# Mutating a nanobody against a bacterial DUF952 domain-containing protein

The target, a DUF952 domain-containing protein: MSAVAYKLVDRSEWTAALAAGAYAGSAVDLADGYIHMSTASQLAETARRHYAGKSDLVLVEVALAPLGDALKWEASRGGDLFPHLFAPLPATAGSPQRGLSVDAEGVMRFDDGAVGWP

The starting nanobody, numbered sequentially along its chain: QVQLVESGGALVQPGGSLRLSCAASGFTSDTIAMRWYRQAPGKEREWVATIPMFIPRAAYEDSVKGRFTISRDDARNTVYLQMNSLKPEDTAVYYCAKRTRLGAGGGSEYSWGQGTQVTVSS

In silico complex, binder last:
């Protein structure tokens, strides 16, 4: 059972979430009705599929225990269970965070110089 | 099976307003979101707006932002679409949809109403 999940977020959106106290989700999250997250083992493929070529991101580590019953594990791509949050994400649940981009080939490139995930 | 009944569609002039209603048989803890779609003649059905059940922020397709507002009245199990500054390109059959969670291994499903016609013409 994973203690944490991960969310790739536009830096500007996360900055607004910190000011507001909670993150309401990306445009895709809101359109779908819940916040999509990834486990550590799912994150690299999430970045490749959906974030290739995107810059000014933050990787937010999300503690799962405080989310309680709003956290549901649901089947998605490939039949694997993904963590979905049926509530706004409290800003206090989303620390620590790391700045990054995802290059055109889908590789995560962190602002501190680390390349790849993990 | 959930039943959804849309109403409020009408013929209006450009610049006019309409409020669509979607009466639902009920919301449960598995209801993820209520959504509006529209389908113009000869075109594919397209998403218009979503109101999540558990996140206090709606989402809109770009062409309707600032003109359309989705809202809900939980006591009446009803979702609304307030449409202002209507344009001829808003002419379509408007459908209400309910997205329901099917459980941990099952994903989600949509329930659809029969639609209500909105026509914007001079």
């Amino acid at each position: 059972m994973s203690a944490v999940a991960y969310k790739l977020v536009d830096r500007s959106e996360w900055t607004a979430a910190l000011a507001a106290g909670a993150y309401a989700g990306s445009a895709v999250d809101l359109a779908d009705g819940y916040i999509h997250m990834s486990t550590a083992s799912q994150l690299a493929e999430t970045a490749r599929r959906h974030y290739a070529g995107k810059s000014d991101l933050v990787l937010v580590e999300v503690a799962l225990a405080p989310l309680g019953d709003a956290l549901k594990w649901e089947a998605s791509r490939g039949g694997d269970l993904f963590p979905h949050l049926f509530a706004p994400l409290p800003a206090t649940a989303g620390s620590p965070q790391r700045g990054l981009s995802v290059d055109a080939e889908g590789v995560m490139r962190f602002d501190d110089g680390a390349v790849g995930w993990p | 099976q959930v039943q959804l009944v849309e109403s409020g569609g009408a013929l209006v002039q450009p610049g006019g307003s309409l409020r669509l209603s979607c009466a639902a048989s009920g919301f449960t803890s598995d209801t993820i979101a209520m959504r509006w779609y529209r389908q113009a003649p000869g075109k594919e059905r397209e998403w218009v707006a979503t109101i999540p059940m558990f996140i206090p922020r709606a989402a809109y397709e770009d062409s309707v932002k600032g003109r359309f507002t989705i809202s809900r009245d939980d006591a009446r199990n009803t979702v609304y679409l307030q449409m202002n500054s209507l344009k001829p390109e808003d002419t379509a059959v408007y459908y209400c949809a309910k997205r329901t969670r099917l459980g941990a291994g099952g994903g989600s499903e949509y329930s659809w109403g029969q639609g209500t016609q909105v026509t914007v013409s001079s």

All structures and mutation effects here come from computational prediction, not from measurement.

## I55P and A104G

Binder I55, in CDR2, rests against target A24, Y34 and A87, while A104 in CDR3 grazes target W73. What do proline and glycine do here?

Prediction: The effect is strongly negative, and the candidate has no reliable binding pose. Proline may distort CDR2 and cover less of the target, though the glycine could also contribute.

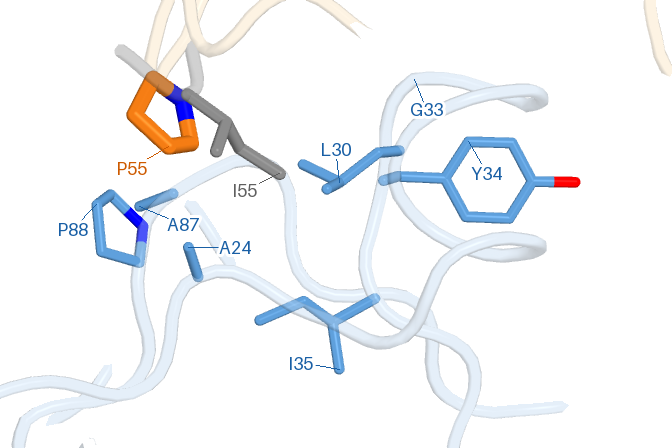
I55P overlaid on the baseline pose, with the old side chain in gray, the new one in orange and target residues, including A24, Y34 and A87, in blue. Throughout, dashed lines are the polar contacts of just the one model drawn; the discussion ignores those that don't recur across predictions.

## R101H and A104L

In CDR3, binder R101 lies against target K72, E74 and F86 and forms a salt bridge with E74. What if it becomes histidine, while leucine replaces binder A104 at the edge of target W73?

Prediction: Modelled binding is much weaker, with no dependable placement of the nanobody. Histidine is shorter than arginine and usually neutral, so a lost salt bridge is plausible, but the leucine's share cannot be separated.

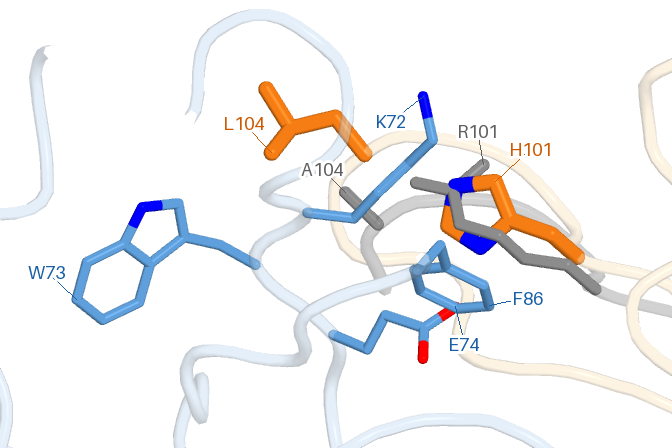
R101H and A104L beside target K72, W73, E74 and F86.

## R35V and R101A

Binder R35, in CDR1, only brushes target A31, whereas R101 pairs with target E74. How does a candidate fare with valine and alanine in their places?

Prediction: Expected binding weakens sharply, and the pose becomes uncertain. Alanine cannot form a salt bridge. Both candidates that remove R101 fare badly, which suggests that it matters, although each carries a second mutation.

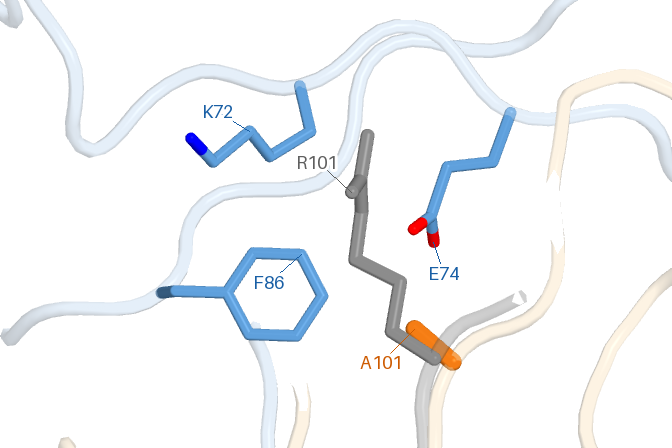
R101A overlaid on the baseline pose, with target K72, E74 and F86.

## I55D

Binder I55 meets the nonpolar surfaces of target A24, Y34 and A87. What happens with aspartate, similar in size but negatively charged?

Prediction: This mutation alone has a large negative effect and leaves no trustworthy pose. Burying a carboxylate means stripping away its water, and this patch probably offers little in return.

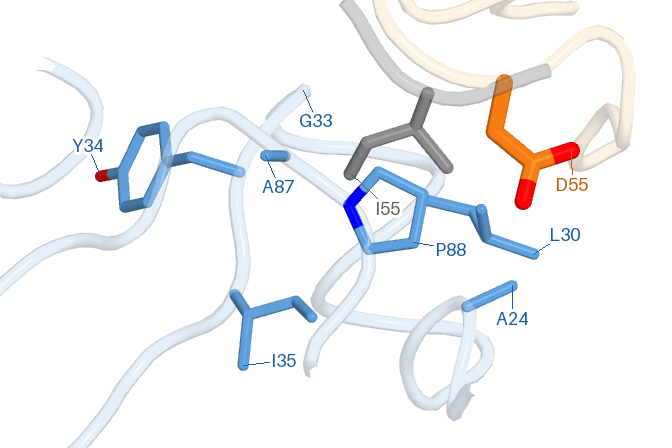
I55D among target A24, L30, Y34 and A87.

## T50I and F54V

In CDR2, binder T50 touches target A31 and hydrogen-bonds to its backbone, while binder F54 leans on target F86. What comes of isoleucine at 50 and valine at 54?

Prediction: Computed binding is far weaker, and no clear pose emerges. Isoleucine lacks the hydroxyl for that hydrogen bond, and valine lacks the broad aromatic face. Either loss could be responsible.

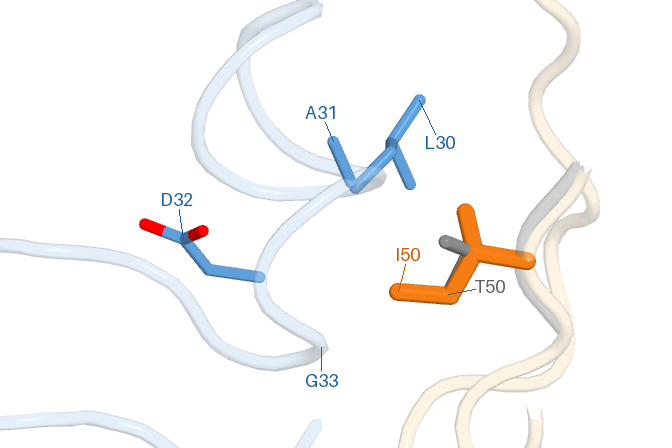
T50I overlaid on the baseline pose, near target L30, A31, D32 and G33.

## T50R and I55R

Binder T50 bonds to the backbone of target A31, and binder I55 covers target A24, Y34 and A87. What if both become arginine?

Prediction: The effect is strongly negative, with no credible arrangement of the complex. Long, charged side chains probably suit neither the close approach to A31 nor the nonpolar patch, though the two effects are not isolated.

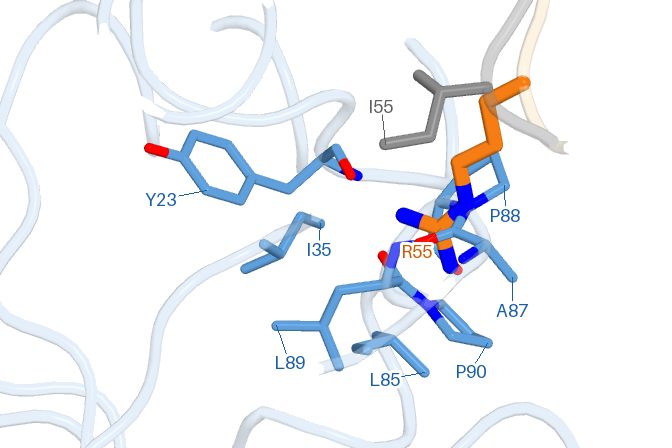
I55R overlaid on the baseline pose, with target Y23, I35, A87 and P88.

## I32A

Binder I32, in CDR1, sits against target G33, Y34 and F86. What does trimming it to alanine do?

Prediction: Modelled binding becomes much weaker, and the nanobody cannot be placed with confidence. A methyl group is probably too small to fill the space beside the target's aromatic rings.

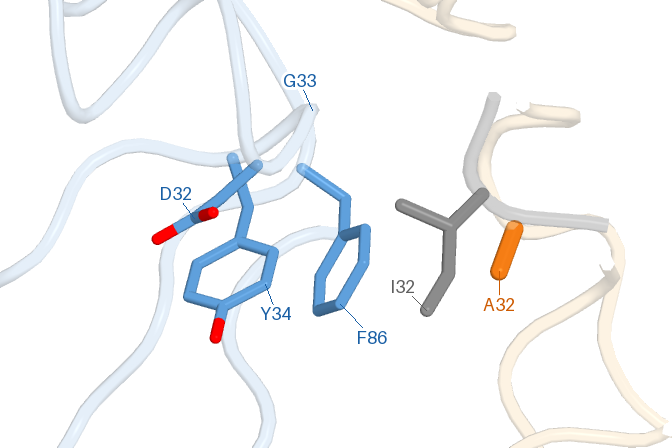
I32A next to target G33, Y34 and F86.

## A104Y

Binder A104 makes only glancing contact with target W73. How does a much larger tyrosine fare?

Prediction: The effect is about neutral, so the baseline stays. Y104 reaches target L81, but a new contact need not bring a net gain. This tolerance hints that the earlier pairs involving position 104 suffer mainly from their other mutations.

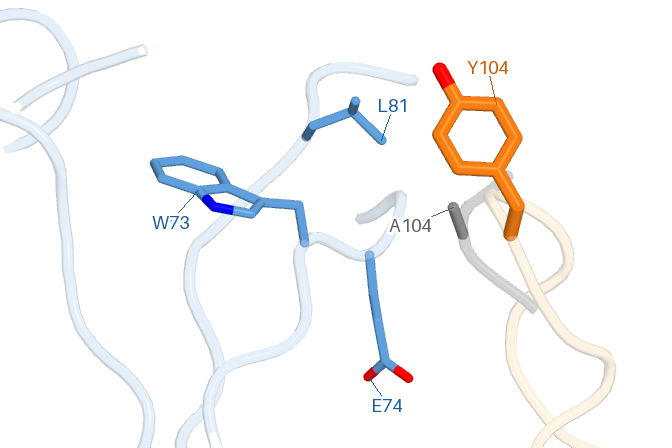
A104Y with target W73, E74 and L81.

## I55L

Binder I55 contacts target A24, Y34 and A87. Leucine has the same atoms but branches one carbon farther from the backbone. What does the swap do?

Prediction: Computed binding is much stronger, and this candidate becomes the baseline. L55 keeps target Y34 and A87 and adds L30, G33, I35 and P88. Binder P56 takes over the contact with target A24, while binder P52 loses target G33. Since both side chains are hydrophobic, the likely explanation is shape: leucine seems to settle more fully into the pocket.

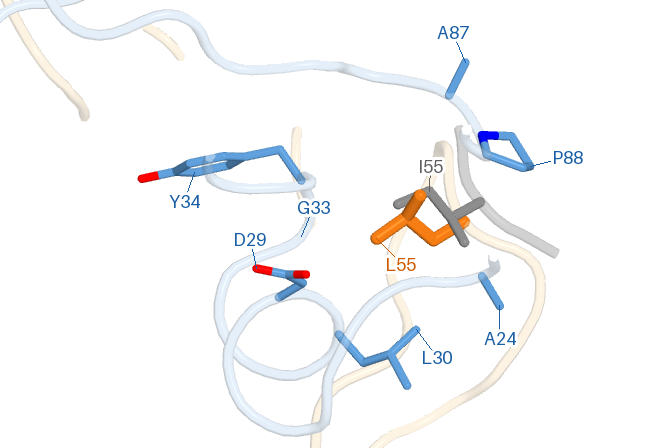
I55L among target A24, L30, G33, Y34, A87 and P88.

## R57L

Binder R57, in CDR2, lies alongside target L30. What happens when leucine replaces it and removes the charge?

Prediction: Expected binding is essentially unchanged, and the mutation is not kept. L57 touches target A24 as well as L30, and binder P52 regains target G33. Arginine's charge appears dispensable here, perhaps because its hydrocarbon stem does the work.

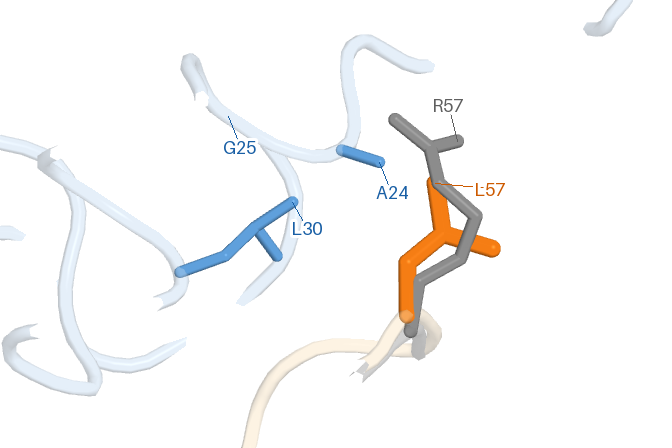
R57L near target A24, G25 and L30.

## S108I and Y110E

Neither S108 nor Y110 in the binder's CDR3 has a consistent contact with the target. What follows from changing them to isoleucine and glutamate?

Prediction: The effect is positive, and both mutations join I55L in the baseline. I108 meets target Y34, while E110 still has no lasting contact. Binder R35 gains a hydrogen bond to the backbone of target A31 and takes over the salt bridge with target D32 from binder R99. Binder I32 sits against target Y34 but leaves G33. Extra nonpolar cover for Y34 may explain the gain, as may the rearranged polar contacts, but neither mutation is tested alone.

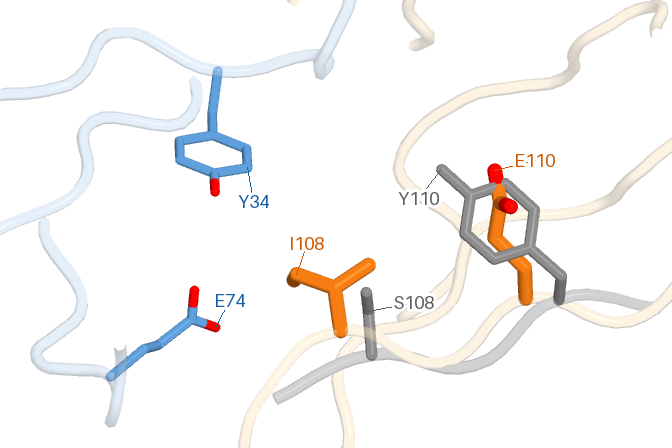
S108I and Y110E with target Y34 and E74.

## F54Y

The ring of binder F54 rests on target F86. What does adding a hydroxyl to make tyrosine change?

Prediction: Modelled binding stays about level, and the baseline keeps F54. Y54 still meets F86, which suggests that the shared ring provides the contact and the hydroxyl adds little.

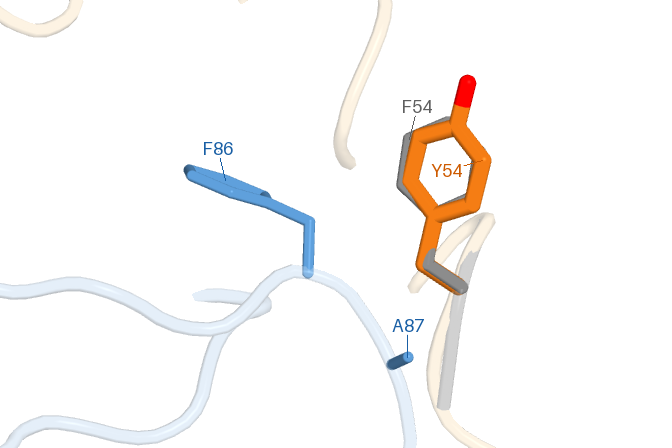
F54Y beside target F86 and A87.

## I32L and R57N

Binder I32 touches target Y34 and F86, and binder R57 touches target L30. How do leucine at 32 and asparagine at 57 compare?

Prediction: The effect is strongly negative. Both new residues keep those partners, though binder L55 loses target G33. The contacts alone do not explain so large a drop or show which mutation causes it.

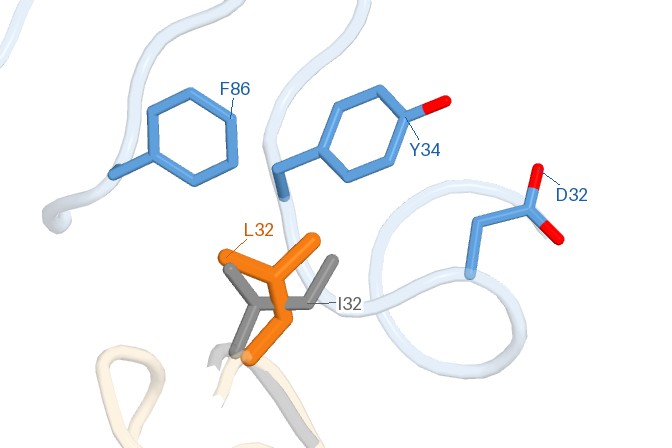
I32L, from the paired candidate, with target D32, Y34 and F86.

## P52L

Binder P52, in CDR2, nestles against target L30 and G33. What if leucine takes its place?

Prediction: Computed binding is far weaker, with no well-defined pose. Proline is compact and restricts the backbone, so leucine may crowd the target or loosen the loop that presents binder F54 and L55.

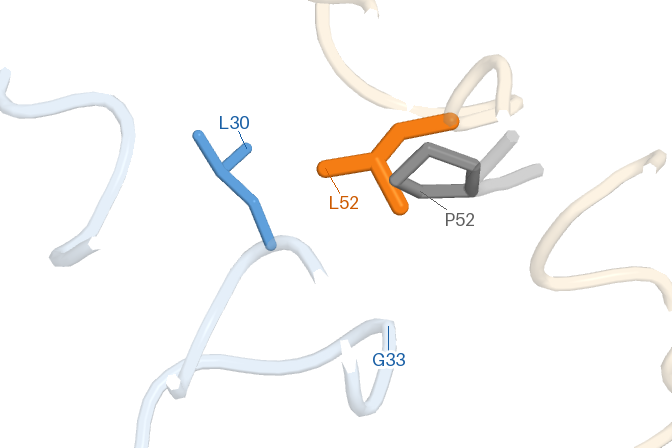
P52L next to target L30 and G33.

## A59L

Binder A59, also in CDR2, contacts target L30 and A31. What does a larger hydrophobic side chain do here?

Prediction: There is a large negative effect. L59 keeps target A31 but trades L30 for A27. Binder W47, in the framework, loses target A31, and binder P52 loses target G33. The extra bulk probably wedges the neighboring surfaces apart.

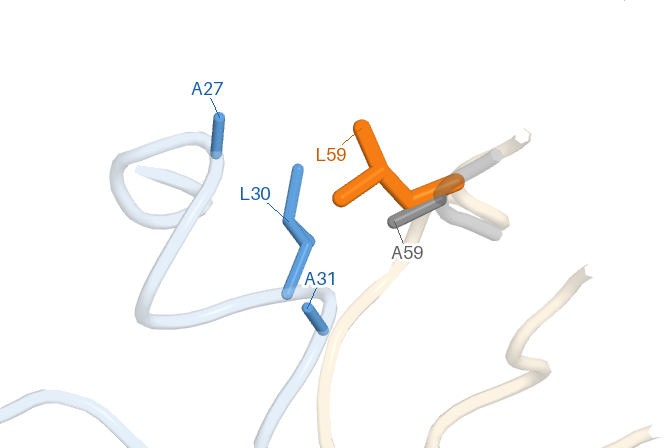
A59L with target A27, L30 and A31.

## R35H and L55F

Binder R35 bonds to the backbone of target A31 and pairs with D32. Binder L55 occupies the pocket lined by target L30, G33, Y34, I35, A87 and P88. What do histidine and phenylalanine bring?

Prediction: Expected binding is much weaker. H35 merely skims target A31, and binder R99 resumes the salt bridge with target D32. F55 adds target A24 and F86, and binder R57 bonds to the backbone of target G25. However, binder P52 loses target L30 and G33, and binder P56 loses target A24. The ring may displace CDR2, the loss of R35 may be costly, or both.

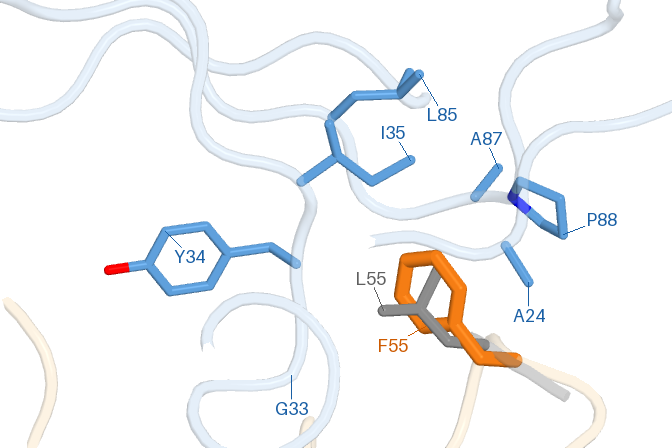
L55F among target A24, G33, Y34, I35, A87 and P88.

## R99Y and G106Y

In CDR3, binder R99 hydrogen-bonds to the backbone of target D32, and binder G106 just reaches target A75. What if both become tyrosine?

Prediction: The effect is negative. Y99 only grazes D32, Y106 finds no stable partner, and binder R35 loses its salt bridge with D32. Disrupted polar contacts around that aspartate are a likely cause, although replacing a flexible glycine may matter too.

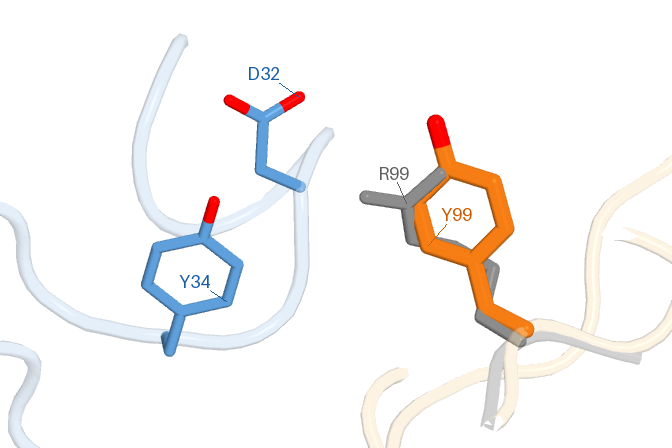
R99Y near target D32 and Y34.

## I32L

Binder I32 lies against target Y34 and F86. What does leucine do here when binder R57 is left in place?

Prediction: Modelled binding is weaker. L32 keeps F86 but loses Y34, so isoleucine's branching seems to fit this site better, the reverse of position 55. The drop is smaller than with R57N included, which suggests that the asparagine adds a cost in that pair.

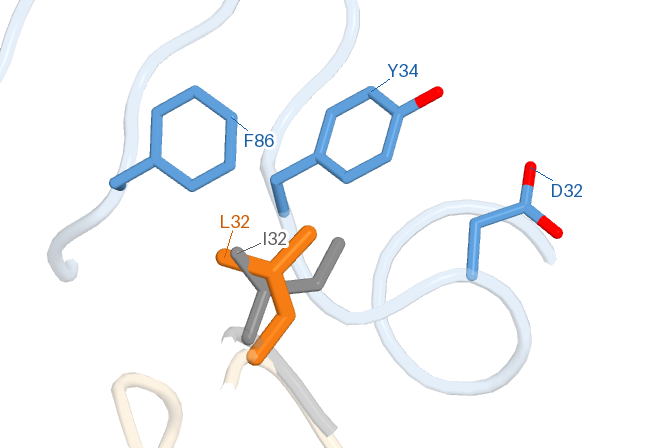
I32L alone, with target D32, Y34 and F86.

## The final design: I55L, S108I and Y110E

The best candidate carries these three mutations. Its predicted binding is much stronger than that of the starting nanobody, and its interface is modelled with confidence.

Its sequence: QVQLVESGGALVQPGGSLRLSCAASGFTSDTIAMRWYRQAPGKEREWVATIPMFLPRAAYEDSVKGRFTISRDDARNTVYLQMNSLKPEDTAVYYCAKRTRLGAGGGIEESWGQGTQVTVSS

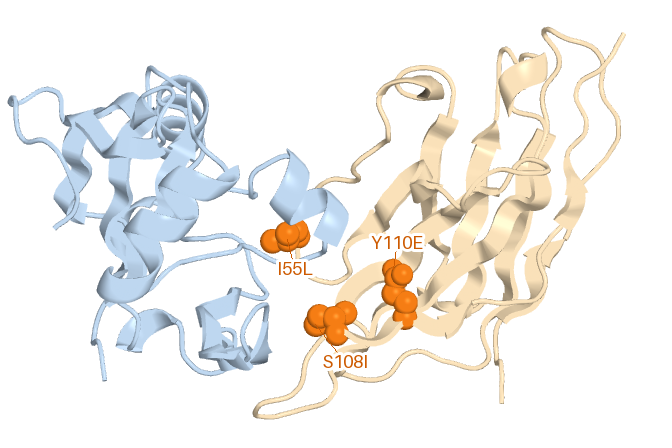
The final complex, with the target in pale blue, the binder in pale orange and the I55L, S108I and Y110E side chains as orange spheres.

## What this target wants from a binder

The predictions favor closely fitted nonpolar side chains over target L30, G33, Y34 and F86 through P88. Among the residues tried, leucine is best at binder position 55 and isoleucine at 32. Position 54 accepts either phenylalanine or tyrosine against target F86. Compact P52 and A59 appear to let the binder sit close, with W47 against target A31. Binder I108, introduced together with E110, adds cover for target Y34.

The favored designs also keep specific polar partners. Binder T50 and R35 hydrogen-bond to the backbone of target A31, binder R35 and R99 engage target D32, and binder R101 pairs with target E74. The evidence for these positions comes from paired mutations, so their individual importance is less certain.

The predictions argue against charge in the pocket around binder position 55, shrinking I32, and putting leucine's bulk at 52 or 59. Leucine at 57 and tyrosine at 104 are tolerated without a clear benefit. An added contact is not enough by itself: the favored side chains fit their own site while leaving most of the surrounding interface in place.